# Substitutions in a minibinder against a Halomicroarcula protein

An aspartate in a target loop offered its backbone to the binder's second helix, at the edge of a valine-rich surface. The target was a halobacterial output domain-containing protein from Halomicroarcula, and the binder had 94 residues. All structures and binding changes were computed, and none was checked by experiment.

Target: MDDNTDHRKGSKAPTEASQSRFEWKTTESPCAAVVEAVAASIGRDSTDLPPLYATVDPDALTAVLADRPDGSESAVSVSFEYAGVDVTIDSHGGGVVSSTAARRE

Starting binder: GKMTIDIDGPPKLGTPTPVPVEIDGELITVNVEFDLEEEDGDYYLLIRVTMKNGKSIEFKFYDKVDPEEFEKNPEKFKEMLIEALKKALKILKQ

Folding the sequences together gives this model.
């Protein structure tokens, strides 16, 4: 008897139940925070993940998130998949990692 | 690098549209989907770009968009869409 349903379905799994939030300092590069958040979400060491640059250009990601006009309202949020995890990161120092892995308990 | 993007006519909301892009002399086609997301009566632009190899990226811009103005003057938004697409392509380019 399986503890969990090992035969999950395809790509239409519910994703809402597997979210974790993270923060990053907007005075620093977001890239380390992305790698660390993804590693934590899947229970791995950051050094065991594929390099971020194989997925997205880290300098371009940093530049887009740093592109804030003086004032208070320009903001952007960027979403992509890295190491099998859905990542959303915003220019205000927030982020979310979500897994599409099925869960049954 | 230099990117030239020519959007042929107004982009359709909610439907991926092939857009030709020239990057450093190379011609590629990407699928671009534009949408307006409503949140508490305000509307925000979403852009999803998908490369032919399946890589994709989504942007949400927190500058409010007037949907009535978008409908009256879609050309007013083309430059914003092109700049967002350029940013997306810089991130996805590998």
């Amino acid at each position: 008897m399986d503890d969990n349903t090992d035969h999950r379905k395809g790509s239409k799994a519910p994703t809402e139940a597997s979210q974790s939030r993270f923060e990053w300092k907007t005075t620093e590069s977001p890239c380390a925070a992305v790698v660390e958040a993804v590693a934590a979400s899947i229970g791995r060491d950051s050094t065991d993940l594929p390099p971020l640059y194989a997925t997205v250009d880290p300098d371009a990601l940093t530049a887009v998130l740093a592109d804030r006009p003086d004032g208070s309202e320009s903001a952007v949020s960027v979403s992509f998949e890295y190491a099998g995890v859905d990542v959303t990161i915003d220019s205000h120092g927030g982020g979310v990692v979500s897994s599409t892995a099925a869960r049954r308990e | 690098g230099k990117m030239t993007i020519d959007i042929d006519g107004p982009p359709k909301l909610g439907t991926p549209t092939p857009v030709p892009v020239e990057i450093d002399g190379e011609l590629i086609t990407v699928n671009v989907e534009f949408d307006l997301e409503e949140e508490d009566g305000d509307y925000y632009l979403l852009i999803r770009v998908t490369m032919k190899n399946g890589k994709s990226i989504e942007f949400k811009f927190y500058d409010k968009v007037d949907p009535e103005e978008f409908e009256k003057n879609p050309e007013k938004f083309k430059e914003m869409l092109i700049e967002a697409l350029k940013k997306a392509l810089k991130i996805l380019k590998q």

The binder's fifth strand and following loop paired with the target, Glu58, Lys60 and Tyr62 making backbone hydrogen bonds to target Ser79, Ser77 and Ala75. Binder Ile57, Phe59 and Phe61 covered nearby valines. From the helix, binder Ile91 bonded to that aspartate, Asp57, and nestled among target Val56, Ala60, Leu61 and Val64.

## Lysine 87 to tyrosine, leucine 89 to isoleucine

This mutant looked like a better binder than the starting design in the prediction. Helix position 87 traded a salt bridge to target Asp67 for packing against Ala63 and Pro69, while keeping Val64. The ring plausibly suited that nonpolar patch, although its effect was not separated from that of Ile89, which made no lasting target contact. Both substitutions entered the current lead.

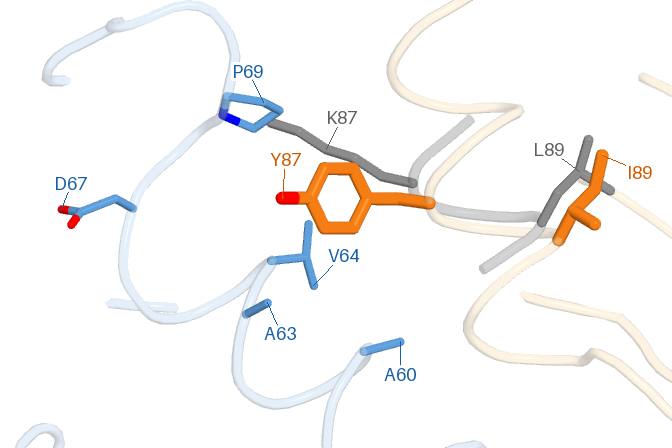
Lysine 87 to tyrosine and leucine 89 to isoleucine, with old side chains gray, new ones orange, and target Ala63, Val64, Asp67 and Pro69 blue. Only one of the repeated predictions is pictured each time, with dashes for its possible hydrogen bonds; the discussion ignores those that don't recur across predictions.

## Phenylalanine 59 to leucine, lysine 60 to arginine

Under these substitutions, the modelled complex stayed about as strong as before. Leu59 exchanged target Val64 for Val76 and retained Val78, while Arg60 preserved the backbone bond to target Ser77. Neither was carried forward.

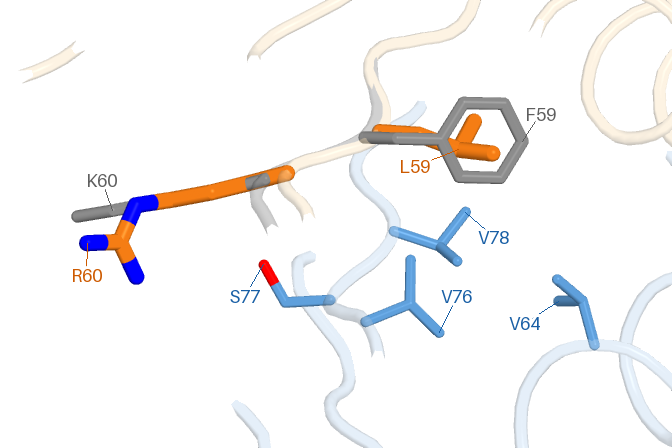
Phenylalanine 59 to leucine and lysine 60 to arginine, beside target Val64, Val76, Ser77 and Val78.

## Serine 56 to alanine, lysine 60 to tyrosine, glutamate 83 to arginine, leucine 92 to valine

With these in place, predicted engagement of the target was far worse than by the current lead. Tyr60 kept the strand pairing, Arg83 gained a hydrogen bond to target Pro69, and positions 56 and 92 remained peripheral. The contacts did not explain the drop.

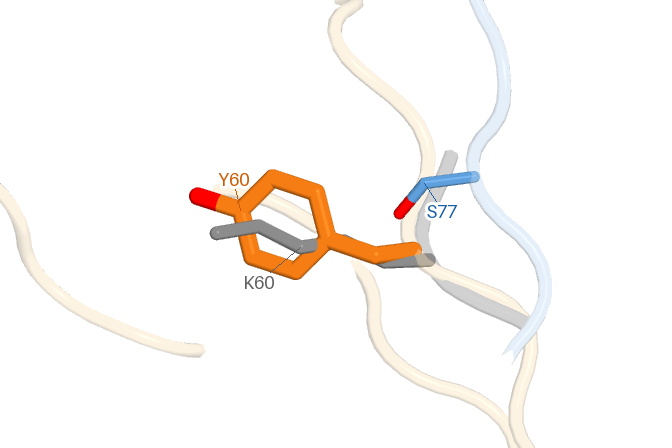
Lysine 60 to tyrosine, opposite target Ser77.

## Isoleucine 57 to methionine, tyrosine 87 to glutamate, lysine 90 to arginine, isoleucine 91 to threonine

Following these substitutions, computed binding was severely impaired. Met57 reached more of the target, but Glu87 lost target Ala63 and Pro69, and Thr91 lost target Ala60. A more polar helix face probably matched this hydrophobic surface poorly.

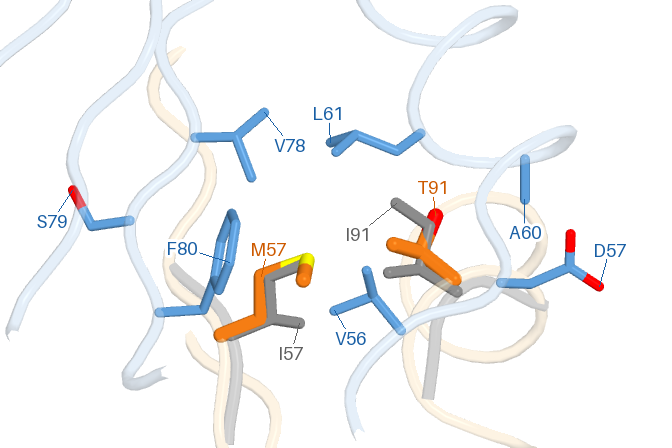
Isoleucine 91 to threonine and isoleucine 57 to methionine, near target Val56, Ala60 and Val78.

## Serine 56 to tyrosine, phenylalanine 59 to glutamate, phenylalanine 61 to methionine, aspartate 63 to asparagine

The mutant was predicted to be a far worse binder than the current lead and could not be placed reliably. Phe59 had rested on target Val64 and Val78, so the cost of burying a carboxylate there was one possible cause.

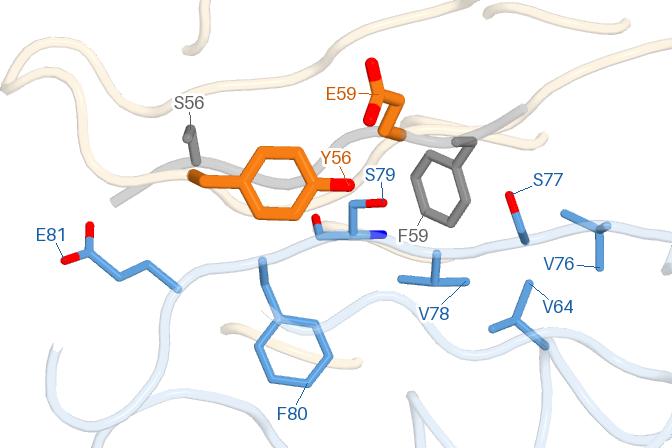
Phenylalanine 59 to glutamate and serine 56 to tyrosine, overlaid on the earlier pose near target Val64, Val78 and Phe80.

## Glutamate 58 to isoleucine, phenylalanine 59 to alanine, tyrosine 87 to glutamate, isoleucine 91 to glutamate

Owing to this combination, the modelled complex weakened sharply, with no dependable binding geometry. Binder Phe59, Tyr87 and Ile91 had all covered nonpolar target residues. Truncating one and charging the others probably dismantled that packing.

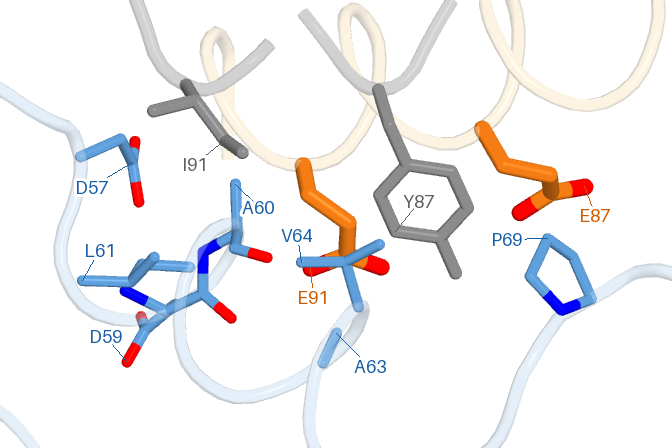
Isoleucine 91 and tyrosine 87 to glutamate, overlaid on the earlier pose near target Asp57, Leu61 and Val64.

## Isoleucine 57 to valine, glutamate 58 to aspartate, lysine 60 to asparagine, aspartate 63 to serine

With these shorter side chains, the target was engaged far worse in the prediction. The strand's backbone bonds survived, but the binder shifted. Val57 only grazed target Val78, and Ser63 lacked the aspartate's salt bridge to target Arg68 and hydrogen bonds to Ser72 and Ser74. Any of these losses could have contributed.

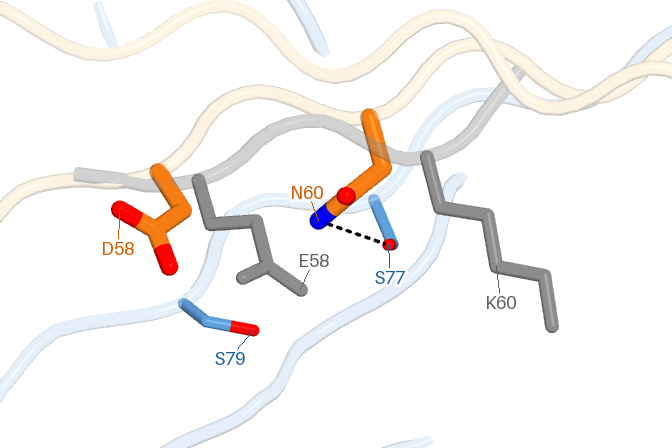
Lysine 60 to asparagine and glutamate 58 to aspartate, opposite target Ser77 and Ser79.

## Threonine 15 to valine, methionine 51 to glutamine, glutamate 58 to threonine, tyrosine 62 to leucine

Following these substitutions, the complex showed improved predicted binding. Leu62 added target Ser77 to its packing on Ala75 and Val76, and binder Lys55 regained a hydrogen bond to the backbone of target Thr55. Thr58 kept the bond to target Ser79, and threonine's preference for strands may have helped. Positions 15 and 51 had no persistent target contact. No substitution could be credited alone, and all four joined the current lead.

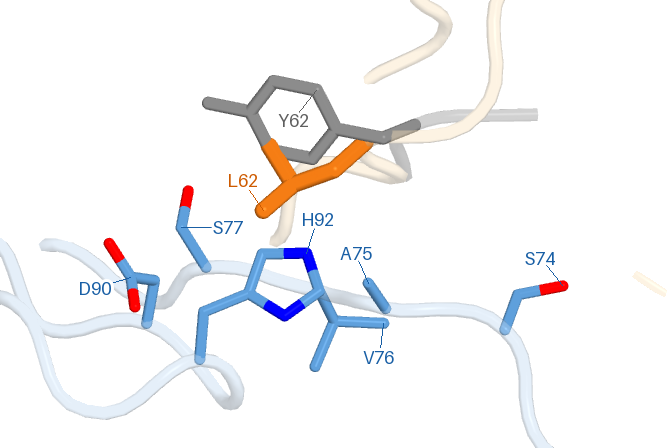
Tyrosine 62 to leucine, beside target Ala75, Val76 and Ser77.

## Isoleucine 57 to methionine, phenylalanine 61 to tyrosine, lysine 90 to methionine, lysine 93 to phenylalanine

In the model, this mutant looked like a worse binder than the current lead. Met57 still touched target Val78, and Tyr61 and Met90 gained packing. Phe93, however, gave up the lysine's close contact with target Val56 and Asp57, perhaps offsetting those gains.

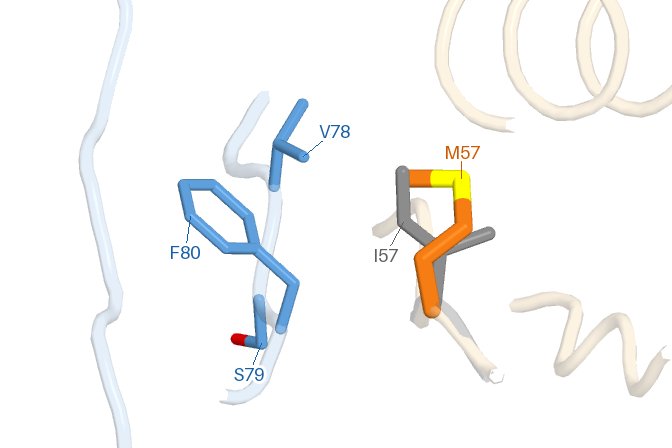
Isoleucine 57 to methionine, beside target Val78 and Phe80.

## Phenylalanine 61 to isoleucine, leucine 62 to tryptophan, aspartate 63 to serine, lysine 93 to tyrosine

Owing to these substitutions, the predicted complex weakened. Trp62 hydrogen-bonded to target Ser77 instead of packing against it, and Tyr93 lost target Val56. Positions 61 and 63 stayed marginal. The bulky indole may have fitted less neatly than leucine.

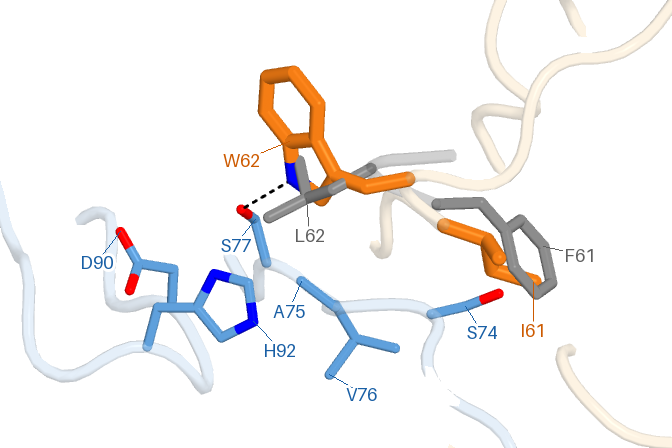
Leucine 62 to tryptophan and phenylalanine 61 to isoleucine, near target Ala75, Val76 and Ser77.

## Serine 56 to alanine, phenylalanine 59 to leucine

With this pair in place, the target was predicted to be engaged about as well as by the current lead, which was retained. Position 56 still only brushed the target, and Leu59 kept target Val76 while losing Val64. Position 59 again seemed not to need an aromatic ring.

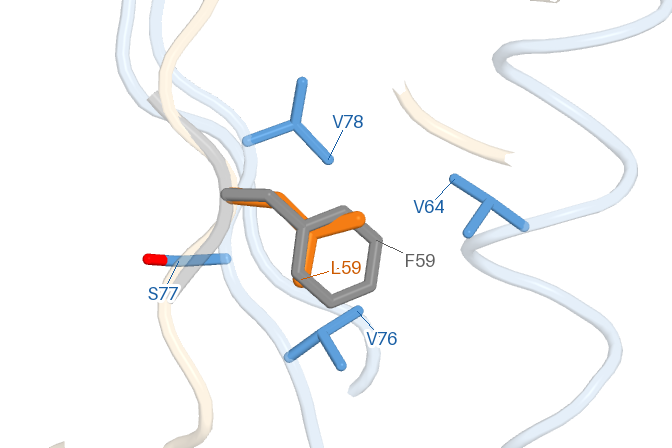
Phenylalanine 59 to leucine, beside target Val64 and Val76.

## Lysine 60 to alanine, leucine 62 to lysine

Following these substitutions, modelled binding was greatly impaired. Both backbone bonds persisted, but Lys62 lost all of leucine's packing on target Ala75, Val76 and Ser77. Backbone pairing alone was apparently insufficient, though alanine, a poor strand former, may also have hurt.

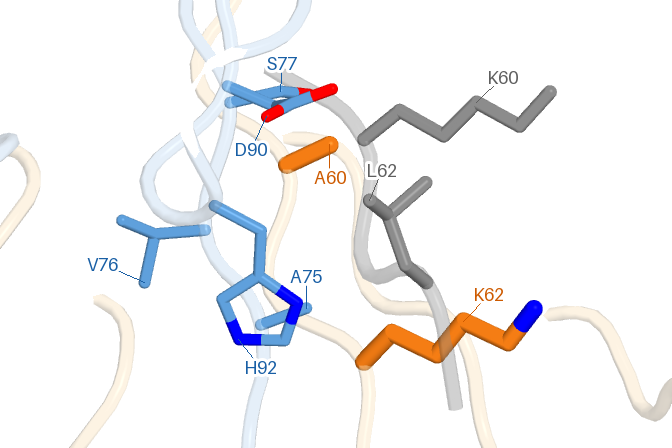
Leucine 62 to lysine and lysine 60 to alanine, opposite target Ala75, Val76 and Ser77.

## Lysine 55 to methionine, isoleucine 57 to phenylalanine, phenylalanine 61 to methionine, lysine 90 to arginine

This mutant was computed to be a far worse binder than the current lead. Met55 could not donate lysine's hydrogen bond to target Thr55, and Phe57 left target Val78 for Val56 and Phe80. Arg90 remained peripheral, and Met61's new packing on target Val76 evidently did not compensate.

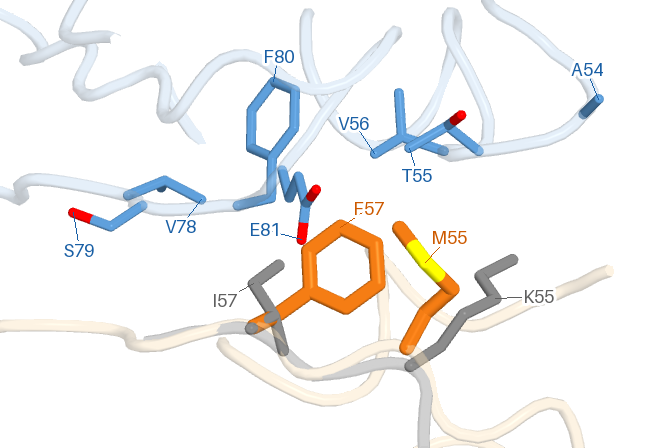
Isoleucine 57 to phenylalanine and lysine 55 to methionine, near target Thr55, Val56, Val78 and Phe80.

## Serine 56 to glutamine, phenylalanine 59 to glutamine, leucine 62 to valine, lysine 93 to glutamine

Owing to this set, the predicted complex weakened greatly, and its arrangement was uncertain. Phe59 had covered target Val64 and Val76, an unlikely home for a polar amide. Shortening binder Leu62 may have compounded the problem.

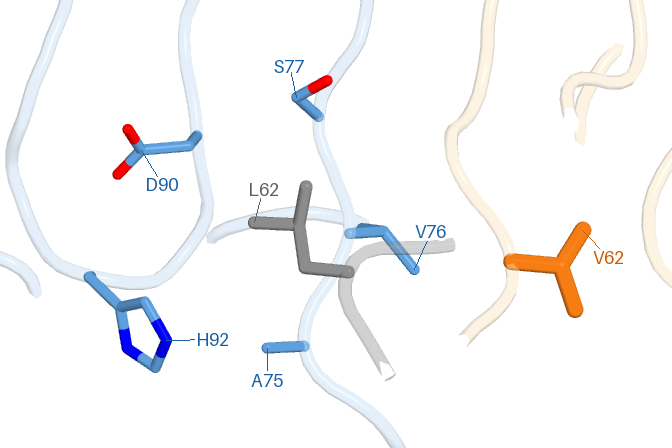
Leucine 62 to valine, overlaid on the earlier pose beside target Ala75, Val76 and Ser77.

## Isoleucine 57 to leucine, phenylalanine 59 to leucine, lysine 60 to methionine, lysine 93 to glutamate

With these in place, computed engagement roughly matched that of the current lead, which stood. The two leucines covered target Val76, Val78 and Phe80, and Met60 maintained the strand pairing. Glu93 let go of the target, suggesting that the lysine's contacts were dispensable here.

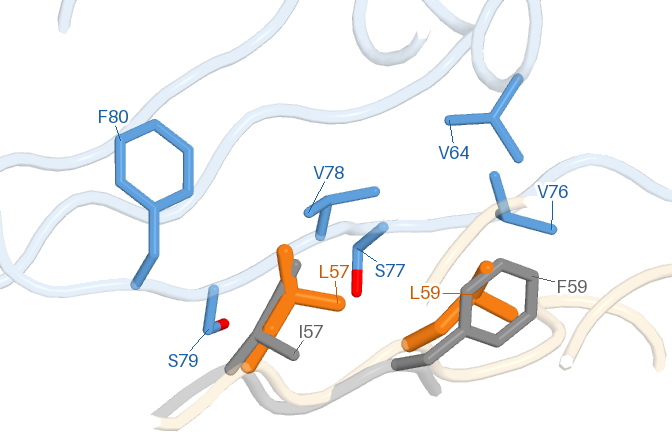
Phenylalanine 59 and isoleucine 57 to leucine, beside target Val76, Val78 and Phe80.

## Serine 56 to isoleucine, threonine 58 to valine, leucine 62 to phenylalanine, lysine 93 to methionine

Following these substitutions, the complex showed much poorer predicted binding. Val58 kept its backbone bond, but Phe62 lost target Ser77 and Met93 lost target Val56. The unchanged binder Lys55 and Ile57 also parted from target Thr55 and Val78, suggesting a disturbance along the strand.

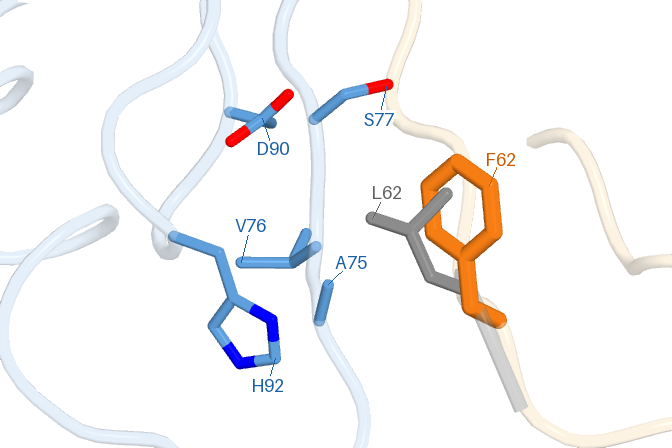
Leucine 62 to phenylalanine, near target Ala75, Val76 and Ser77.

## Serine 56 to threonine, lysine 60 to tyrosine, phenylalanine 61 to tyrosine, leucine 62 to glutamine

The mutant looked like a worse binder than the current lead in the calculation. Both tyrosines gained packing, but Gln62 retained only target Ala75, and binder Lys55 lost target Thr55. Reduced nonpolar coverage by position 62 was a plausible contributor.

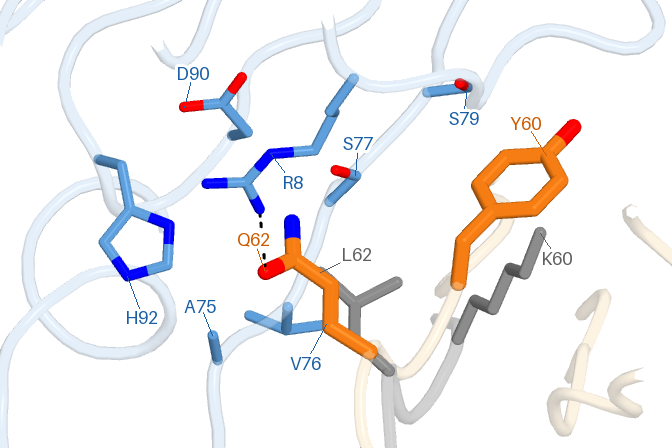
Leucine 62 to glutamine and lysine 60 to tyrosine, beside target Ala75, Val76 and Ser77.

## Leucine 62 to alanine, lysine 93 to leucine

Owing to this pair, the modelled complex weakened severely. Ala62 reached only target Ala75, and Leu93 made no lasting contact. Since losing the contacts at 93 had been tolerated once, truncation at 62 seemed the likelier cause, though it was not tested alone.

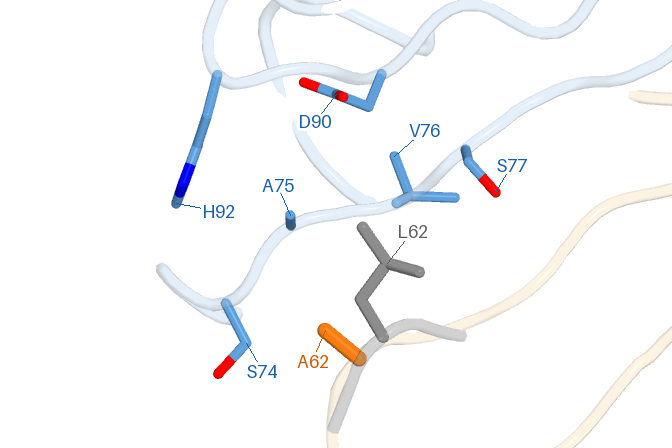
Leucine 62 to alanine, opposite target Ala75, Val76 and Ser77.

## The resulting design

The best predicted binder carried lysine 87 to tyrosine and leucine 89 to isoleucine, followed by threonine 15 to valine, methionine 51 to glutamine, glutamate 58 to threonine and tyrosine 62 to leucine.

Final binder: GKMTIDIDGPPKLGVPTPVPVEIDGELITVNVEFDLEEEDGDYYLLIRVTQKNGKSITFKFLDKVDPEEFEKNPEKFKEMLIEALKYAIKILKQ

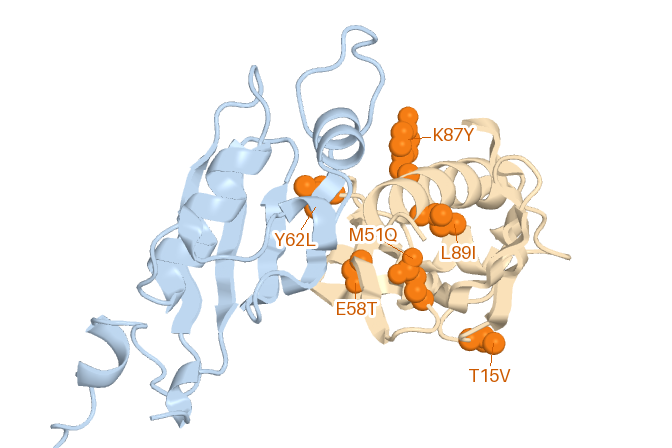
The whole final complex, with the target pale blue, the binder pale orange and the substituted side chains as orange spheres.

The predictions favored backbone pairing from binder positions 58, 60 and 62 to target Ser79, Ser77 and Ala75, supported by hydrophobic packing. That meant isoleucine or leucine at 57, phenylalanine or leucine at 59, and leucine at 62, where every mutant that replaced it fared worse. On the binder's helix they favored Tyr87 over target Val64 and Ile91 in the neighboring nonpolar patch, with binder Lys55 bonding to target Thr55 nearby.

They disfavored combinations that put polar side chains at binder positions 59 or 91, glutamate at 87, or a ring at 57. Because substitutions always came in groups, these preferences remained inferences, but well-fitted nonpolar side chains along an intact strand pairing appeared to matter more than added bulk.